# Mutations at the interface of a minibinder and a Kitasatospora DUF2267 protein

The starting design was a helical minibinder of 72 residues, modelled against a DUF2267 domain-containing protein from Kitasatospora. It lay across a loop and a neighbouring helical surface of the target.

Target sequence: MGVNTVDYPAFLASVRTAGGYEDNQGADQAVRTVLGVLGERLGAGSAENLAAQLPEPAAEYAVPEDDQQAAGWGIEEFLTRLADLGDTTVDEAAIDASAVLGTVAESIDGGELNAVLSRLPTGYADYFGHPELA

Starting binder sequence: MSEEEKREIRKILAEEIKELVRNGMFRAGLRIYFKYKLSDDEEIGKEAVEFMAEALEERGGMSKEFFKSILQ

Predicted starting complex, target first:
């Protein structure tokens, strides 16, 4: 299940639509912020598995810089970290998370989605657009 | 500034939000909603949120229900 360079424009267009961003730069910033914090939440191994199904540069955004172990953040702390890193409000970060994670859920196979969600507390599944899977 | 004057300003801002959203500037409208605390006026804030929620859902974004739950 490989991806090619054409896929990121489609991925980004979906994020832009989902989050109501006016331009690609804003959508790309949101992708980078959300995937970066998600990668830290999941830890290096799980993040690399997820990244293997994402187009570049989204794949690169998702992988932590070090062999980082998974964090234990619930959804509220996740959103706070997004807001802090992105220099936004928590409410804006929630919109960003929904747009990016919902697009991720549409972009990866169901097995990988289930693997990701199995590592996360219930509140995250809403943001992937799959409240039933938690 | 009186409470009546504050409410008149919020009505103007709510109309600005709607115009921005109609013109495809959804995030600009959203920033005004938060910056000026339109949630402080239940009636005006609720109307603005409903307008934004419908616009986002119509363009294929998140569901109205979920969007409203974030902004409540």
């Amino acid at each position: 299940m490989g991806v090619n360079t054409v896929d990121y424009p489609a991925f980004l267009a979906s994020v832009r639509t989902a989050g109501g961003y006016e331009d690609n730069q804003g959508a790309d910033q949101a992708v980078r912020t959300v995937l970066g914090v998600l990668g830290e939440r999941l830890g290096a191994g799980s993040a690399e598995n997820l990244a293997a199904q994402l187009p570049e540069p989204a794949a690169e955004y998702a992988v932590p810089e070090d062999d980082q172990q998974a964090a234990g953040w619930g959804i509220e702390e996740f959103l706070t970290r997004l807001a802090d890193l992105g220099d936004t409000t928590v409410d804006e970060a929630a919109i960003d998370a929904s747009a990016v994670l919902g697009t991720v859920a549409e972009s990866i196979d169901g097995g990988e989605l289930n693997a990701v969600l199995s590592r996360l507390p219930t509140g995250y599944a809403d943001y992937f657009g799959h409240p039933e899977l938690a | 500034m009186s409470e009546e004057e504050k409410r008149e300003i919020r009505k103007i801002l709510a109309e600005e939000i709607k115009e921005l959203v109609r013109n495809g500037m959804f995030r600009a409208g959203l920033r005004i909603y938060f910056k000026y605390k339109l949630s402080d006026d239940e009636e005006i804030g609720k109307e603005a949120v409903e307008f934004m929620a419908e616009a986002l859902e119509e363009r294929g974004g998140m569901s109205k229900e979920f969007f409203k739950s974030i902004l409540q």

Binder residues Met25 to Ala28, at the entry to helix 2, met the target loop from Gly19 to Glu22, with Arg27 also reaching the target's Ile95 and Asp96. Binder Phe34 rested on the target's acidic Asp91 and Glu92, and Arg59 on its Gly20. From helix 4, Phe67 and Ile70 covered target Ile95, while Phe66 lay toward target Asp126 and Tyr127.

All structures and effects on binding described here were computed rather than measured, and may be mistaken. Each round introduced mutations into the best binder so far, called the parent, and was judged against it.

## Round 1: S69R

Ser69, in binder helix 4, had no consistent contact with the target. Replacing it with arginine was predicted to diminish binding. Arg69 formed a salt bridge with target Asp126, but binder Arg59 lost its packing on target Gly20. An exposed ion pair may have been worth too little to offset changes elsewhere, and the starting design remained the parent.

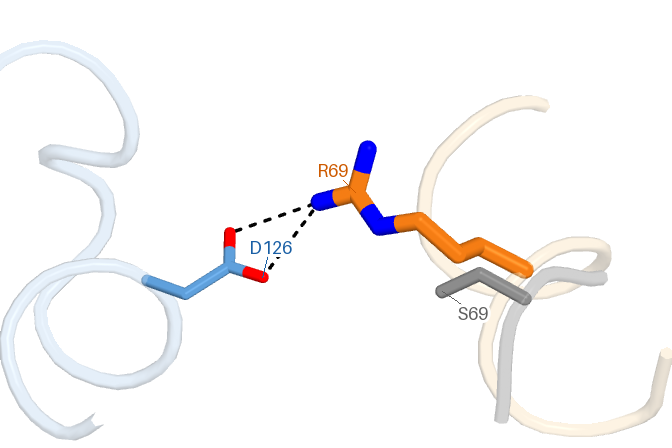
S69R beside target Asp126, with the old side chain in gray, the new one in orange and the target in blue. Each close-up shows one of several predicted models, with close polar atoms joined by dashes; only those that persist from model to model count as bonds in the text.

## Round 2: L71E

Leu71, near the end of binder helix 4, only grazed target Ile95. With glutamate in its place, predicted affinity fell sharply. No reliable bound arrangement emerged. The charge probably suited neither the hydrophobic Ile95 nor the acidic target surface around it, and the leucine may also have supported the binder's fold.

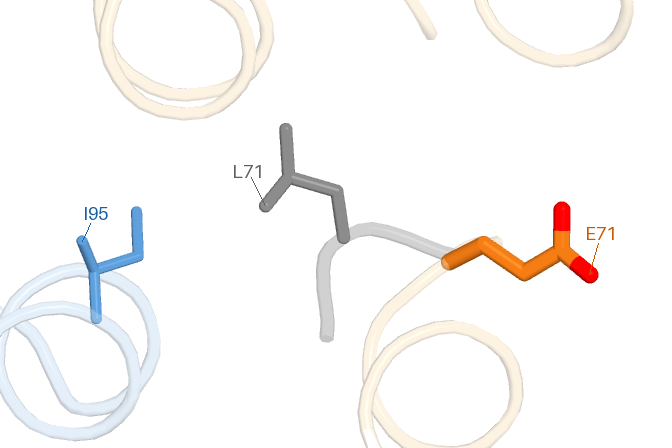
L71E shown with target Ile95.

## Round 3: M25S, R27T, A28K and F66V

Binder Met25 packed on target Glu22, to which Ala28 made a backbone hydrogen bond. Arg27 hydrogen-bonded along the same target loop and paired with target Asp96, while Phe66 lay on target Ser98, Asp126 and Tyr127. The calculation strongly disfavored changing all four, and the variant could not be placed with confidence. Losing the extensive Arg27 contacts was a plausible cause, although the mutations could not be separated.

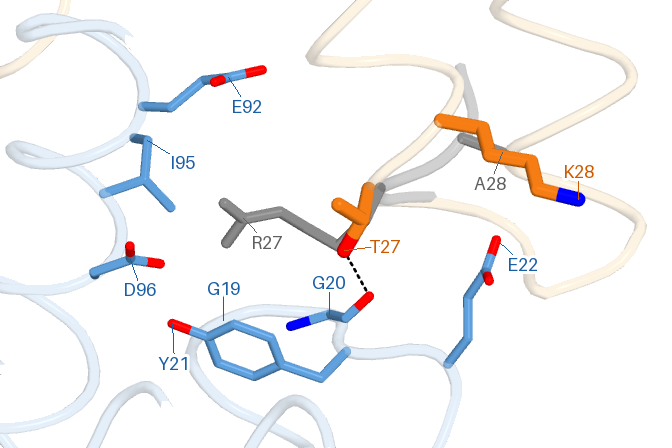
R27T and A28K with target Gly19 to Glu22, Glu92, Ile95 and Asp96.

## Round 4: R31N

Arg31, in binder helix 2, lightly touched target Glu22 and Glu92. Asparagine here brought a predicted loss. Asn31 kept only a marginal contact with Glu92, suggesting that a long, positive side chain was useful between these carboxylates even without close packing.

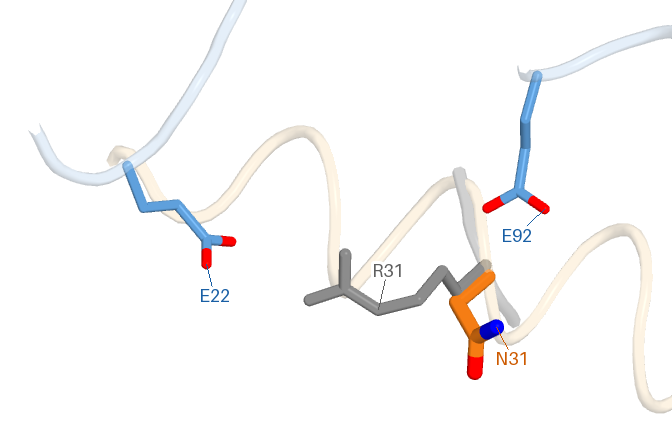
R31N with target Glu22 and Glu92.

## Round 5: R27K

Binder Arg27 hydrogen-bonded to target Tyr21 and the Gly19 backbone, packed along that loop and on Ile95, and formed the salt bridge with Asp96. Lysine was predicted to diminish binding severely, leaving no dependable model of the complex. Positive charge alone was apparently insufficient. The flat guanidinium group of arginine can donate hydrogen bonds in several directions, and probably bridged the target's loop and helix in a way that the shorter lysine could not.

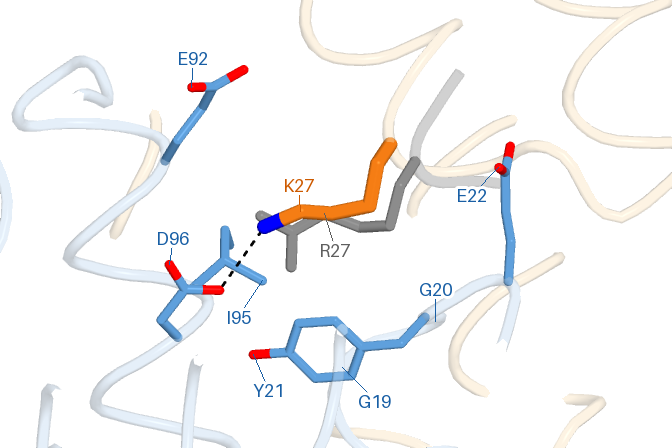
R27K with target Gly19 to Glu22, Glu92, Ile95 and Asp96.

## Round 6: F26K

Phe26, in binder helix 2, packed on target Gly20 and hydrogen-bonded through its backbone to target Glu22. Lysine caused a large predicted loss, and the binder's position became uncertain. Glycine leaves its backbone exposed for a flat ring to rest on, and a flexible, charged chain was probably a poor substitute.

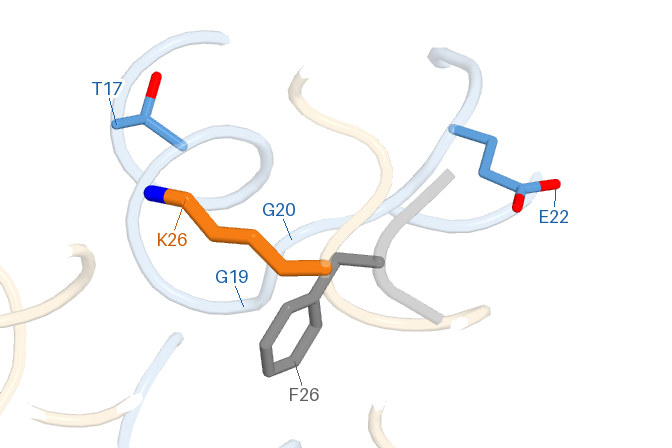
F26K with target Thr17, Gly19, Gly20 and Glu22.

## Round 7: F66K

Phe66, in binder helix 4, lay against target Ser98, Asp126 and Tyr127. Lysine at this position was predicted to boost binding, and the variant became the parent. Lys66 exchanged the ring's packing for a hydrogen bond to the Asp126 backbone, while binder Arg31 gained a salt bridge with target Glu92. This polar, acidic edge of the site seemed to suit an amine better than an aromatic ring.

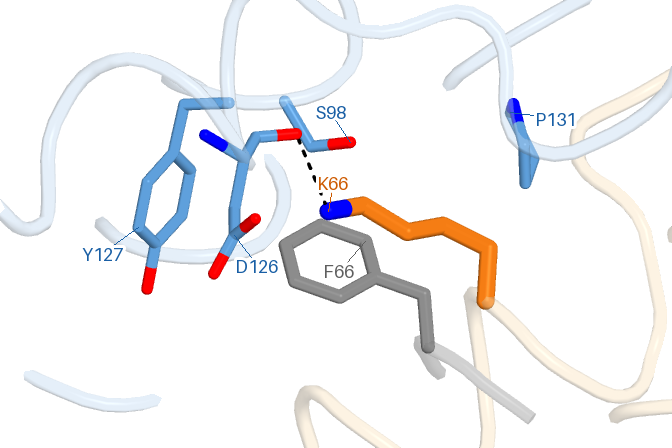
F66K with target Ser98, Asp126, Tyr127 and Pro131.

## Round 8: G24A

Gly24, in the binder loop before helix 2, made only glancing contact with target Glu22. Alanine was heavily disfavored by the calculation, which found no convincing placement. So faint a contact did not explain the result. Glycine permits backbone angles that strain other residues, and the turn may have needed them to present the following residues to the target.

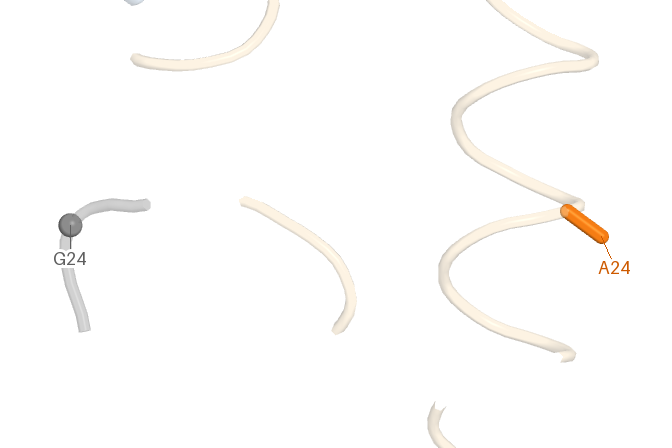
G24A laid onto the parent's pose, with no target residue near enough to be drawn.

## Round 9: S69R

Binder Ser69 still had no lasting target contact in the parent carrying Lys66. On mutation to arginine, predicted affinity fell. Arg69 packed on target Asp126 and formed a salt bridge with it, and binder Lys66 gained a hydrogen bond to target Ser98. These contacts did not account for the loss, but both backgrounds showed that an added salt bridge need not improve a design.

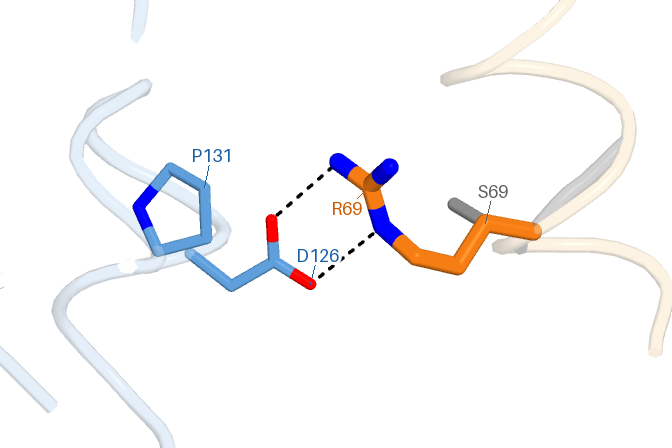
S69R with target Asp126 and Pro131.

## Round 10: F26K

In the Lys66 parent, binder Phe26 retained its packing on target Gly20 and its backbone hydrogen bond to target Glu22. Lysine was predicted to diminish binding greatly, again with no trustworthy bound structure. The change at position 66 had evidently not relieved the apparent need for a ring here.

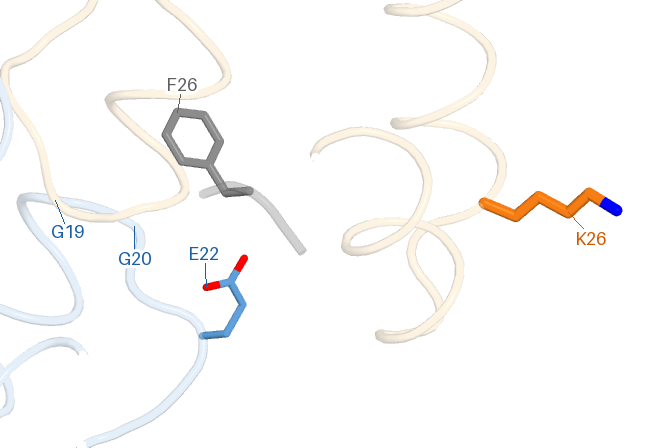
F26K laid onto the parent's pose, with target Gly19, Gly20 and Glu22.

## Round 11: L30M

Leu30, in binder helix 2, packed on target Ile95. Methionine gave a predicted gain and was carried forward. Met30 reached both Ile95 and target Glu92, and binder Met62 now packed on Ile95, while Arg27 ceased to do so. The flexible, unbranched side chain may have let the hydrophobic residues around Ile95 settle more closely in this background.

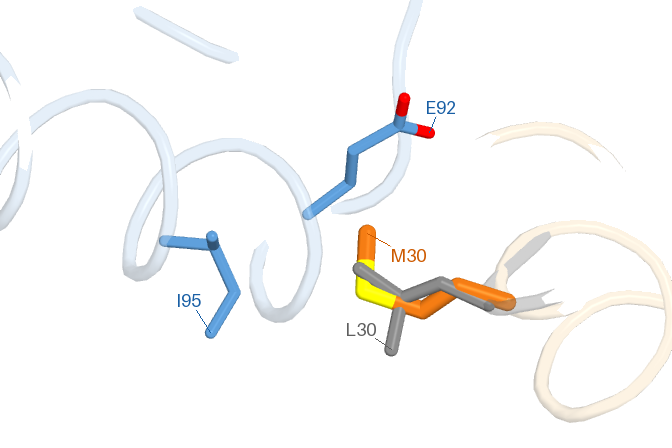
L30M with target Glu92 and Ile95.

## Round 12: M25D

Met25, in the binder loop before helix 2, rested on target Glu22. Aspartate left predicted affinity essentially unchanged, and the parent was kept. Although Asp25 placed a like charge near Glu22, exposure to solvent may have softened the repulsion.

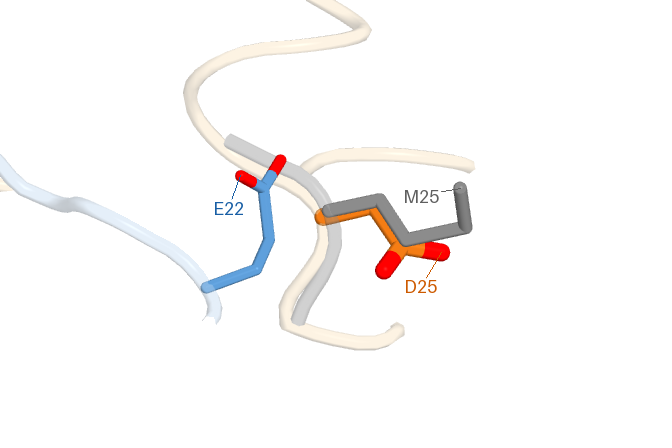
M25D with target Glu22.

## Round 13: K37N

Lys37, in the binder loop after helix 2, made no persistent contact with the target. The calculation was indifferent to asparagine, so lysine stayed. Asn37 likewise remained clear of the target, consistent with a position outside the interface.

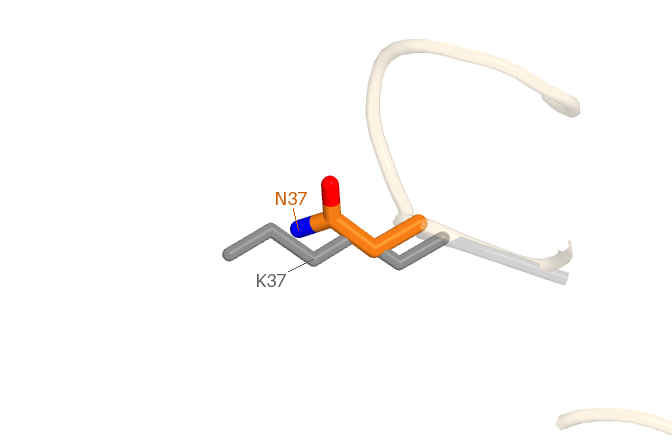
K37N, with no target residue close enough to be drawn.

## Round 14: M62E

Met62, in the binder loop before helix 4, packed on target Ile95 and shared a main-chain hydrogen bond with target Ala18. Predicted affinity fell steeply with glutamate. Glu62 kept that bond and added one to target Ser98, and binder Arg27 gained one to target Tyr21. However, the packing on Ile95 disappeared, as did the bond from binder Lys66 to target Asp126. The new polar contacts apparently could not replace hydrophobic cover.

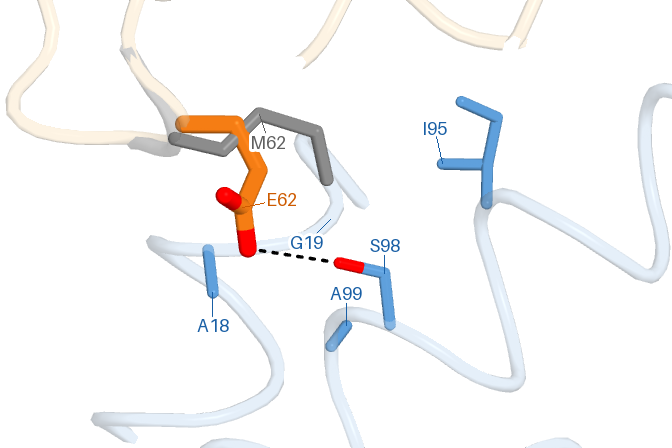
M62E with target Ala18, Gly19, Ile95, Ser98 and Ala99.

## Round 15: M25L

The parent's Met25 packed on target Glu22. Leucine produced neither a clear predicted gain nor a loss, and was not adopted. Leu25 made the same contact. Taken with the aspartate result, this suggested that the side chain at position 25 mattered little.

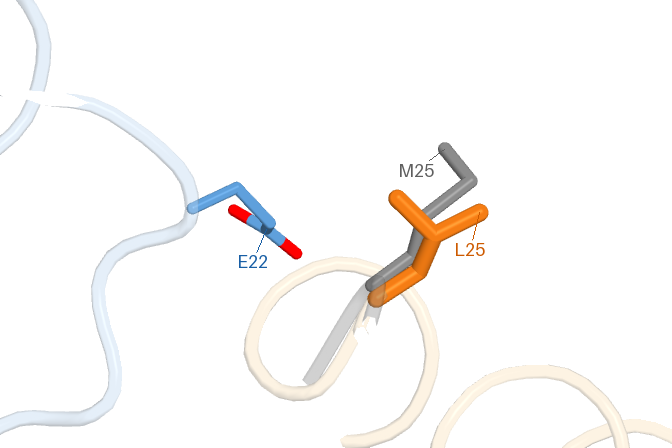
M25L with target Glu22.

## Round 16: M30R, F34K, G60A and I70L

Binder Met30 packed on target Glu92 and Ile95, Phe34 on target Asp91, and Ile70 on target Ala94 and Ile95, while Gly60 brushed target Thr17. Together, the four mutations brought a major predicted loss and no well-defined complex. Two hydrophobic contacts had become charged, a loop glycine was gone and a side chain on Ile95 had changed shape. Any of these might have been responsible.

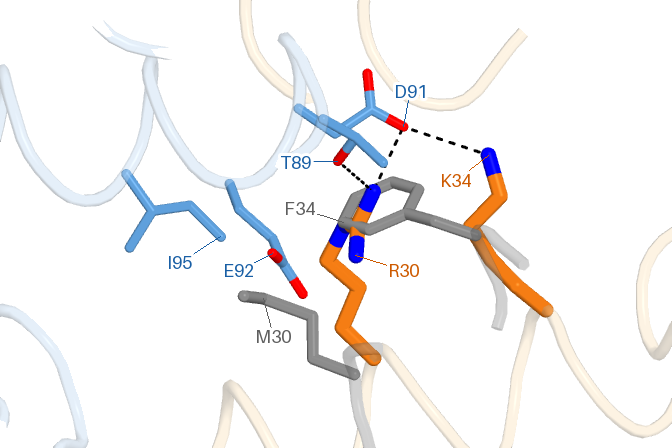
M30R and F34K with target Thr89, Asp91, Glu92 and Ile95.

## Round 17: M62Q

Binder Met62 joined target Ala18 through its backbone and target Ile95 through its side chain. Glutamine was strongly disfavored by the calculation. Gln62 packed on Ala18 and hydrogen-bonded to its backbone and to target Ser98, but left Ile95. Elsewhere, binder Arg27 gained a bond to target Tyr21 and Met25 lost its packing on target Glu22. Since neutral glutamine fared poorly as glutamate had, the likely problem was lost hydrophobic packing rather than charge alone.

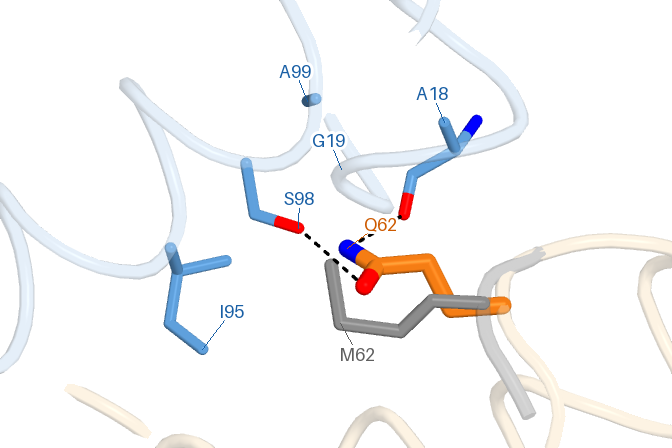
M62Q with target Ala18, Gly19, Ile95, Ser98 and Ala99.

## Round 18: G24R, L56M, M62I and L71W

Binder Gly24 skimmed target Glu22, Leu56 in helix 3 skimmed target Thr17 to Gly20, and Leu71 lightly touched target Ile95. Met62 contacted target Ala18 and Ile95. Predicted affinity dropped drastically when all four were mutated, and the binder had no secure placement. Removing Gly24 may have sufficed, given the alanine result, so little could be concluded about the three hydrophobic exchanges.

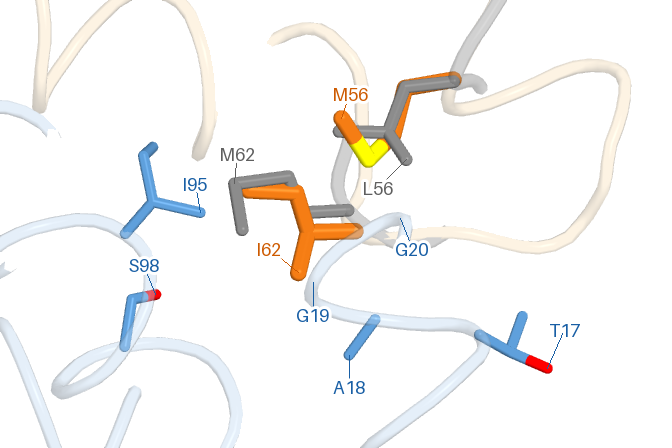
M62I and L56M with target Thr17 to Gly20, Ile95 and Ser98.

## Round 19: E16A, M30L, K35E and S39N

Binder Glu16 in helix 1, Lys35 in helix 2 and Ser39 in the following loop had no regular target contacts, whereas Met30 packed on target Glu92 and Ile95. The combination was favored by the calculation and became the parent. The restored Leu30 packed on Glu92, Glu35 grazed target Thr89, and Ala16 and Asn39 stayed clear. Binder Phe34 gained packing on Thr89, and Ile70 on target Ser98. The binder may have settled slightly differently, but no single mutation could be credited, nor leucine judged superior to methionine.

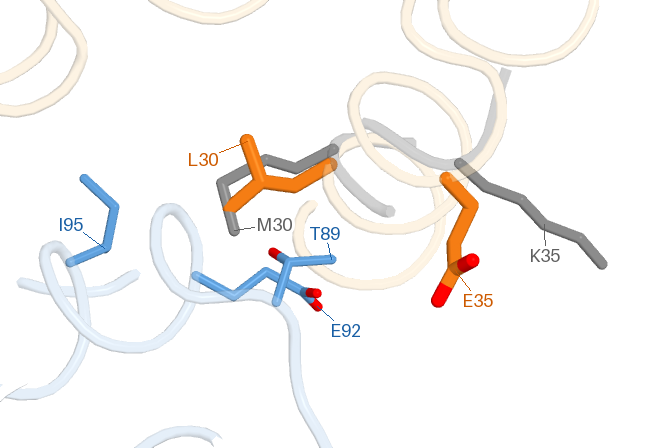
M30L and K35E with target Thr89, Glu92 and Ile95.

## The resulting design

The round 19 variant was the best overall, with a confidently modelled interface and a large predicted gain over the start. It carried E16A, K35E, S39N and F66K, position 30 having returned to leucine.

Final binder sequence: MSEEEKREIRKILAEAIKELVRNGMFRAGLRIYFEYKLNDDEEIGKEAVEFMAEALEERGGMSKEKFKSILQ

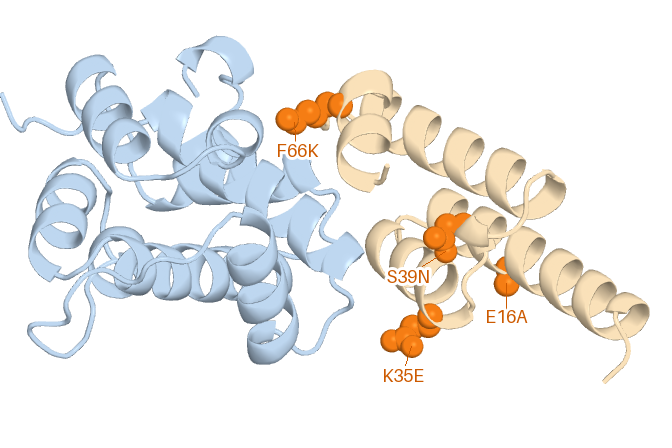
The final complex, with the target in pale blue, the binder in pale orange and side chains that differ from the start as orange spheres.

## What the predictions favored at this target

At the target loop from Gly19 to Glu22, the predictions favored a binder with glycine at position 24, phenylalanine at 26 over target Gly20, and arginine at 27 linking the loop to target Asp96. Binder residues 26 to 28 also held target Glu22 through backbone hydrogen bonds. Alanine at 24 and lysine at 26 or 27 were changes to avoid, whereas position 25 tolerated both aspartate and leucine.

Around target Ile95, the predictions favored hydrophobic cover, supplied in the final design by binder Met62, Phe67, Ile70 and Leu71. Polar replacements at 62 and glutamate at 71 carried large predicted losses. Nearby, position 30 accepted leucine or methionine, and Phe34 lay on target Thr89 and Asp91. Phe34, Phe67 and Ile70 were never tested individually, so their roles were inferred from contacts.

At the acidic margins, positive charge was favored selectively: binder Arg31 facing target Glu92, and Lys66 reaching the backbone of target Asp126. Arginine at 69 was disfavored despite its salt bridge. Overall, the calculations favored preserving the fit to the target loop and the packing on Ile95 over adding polar contacts at their expense.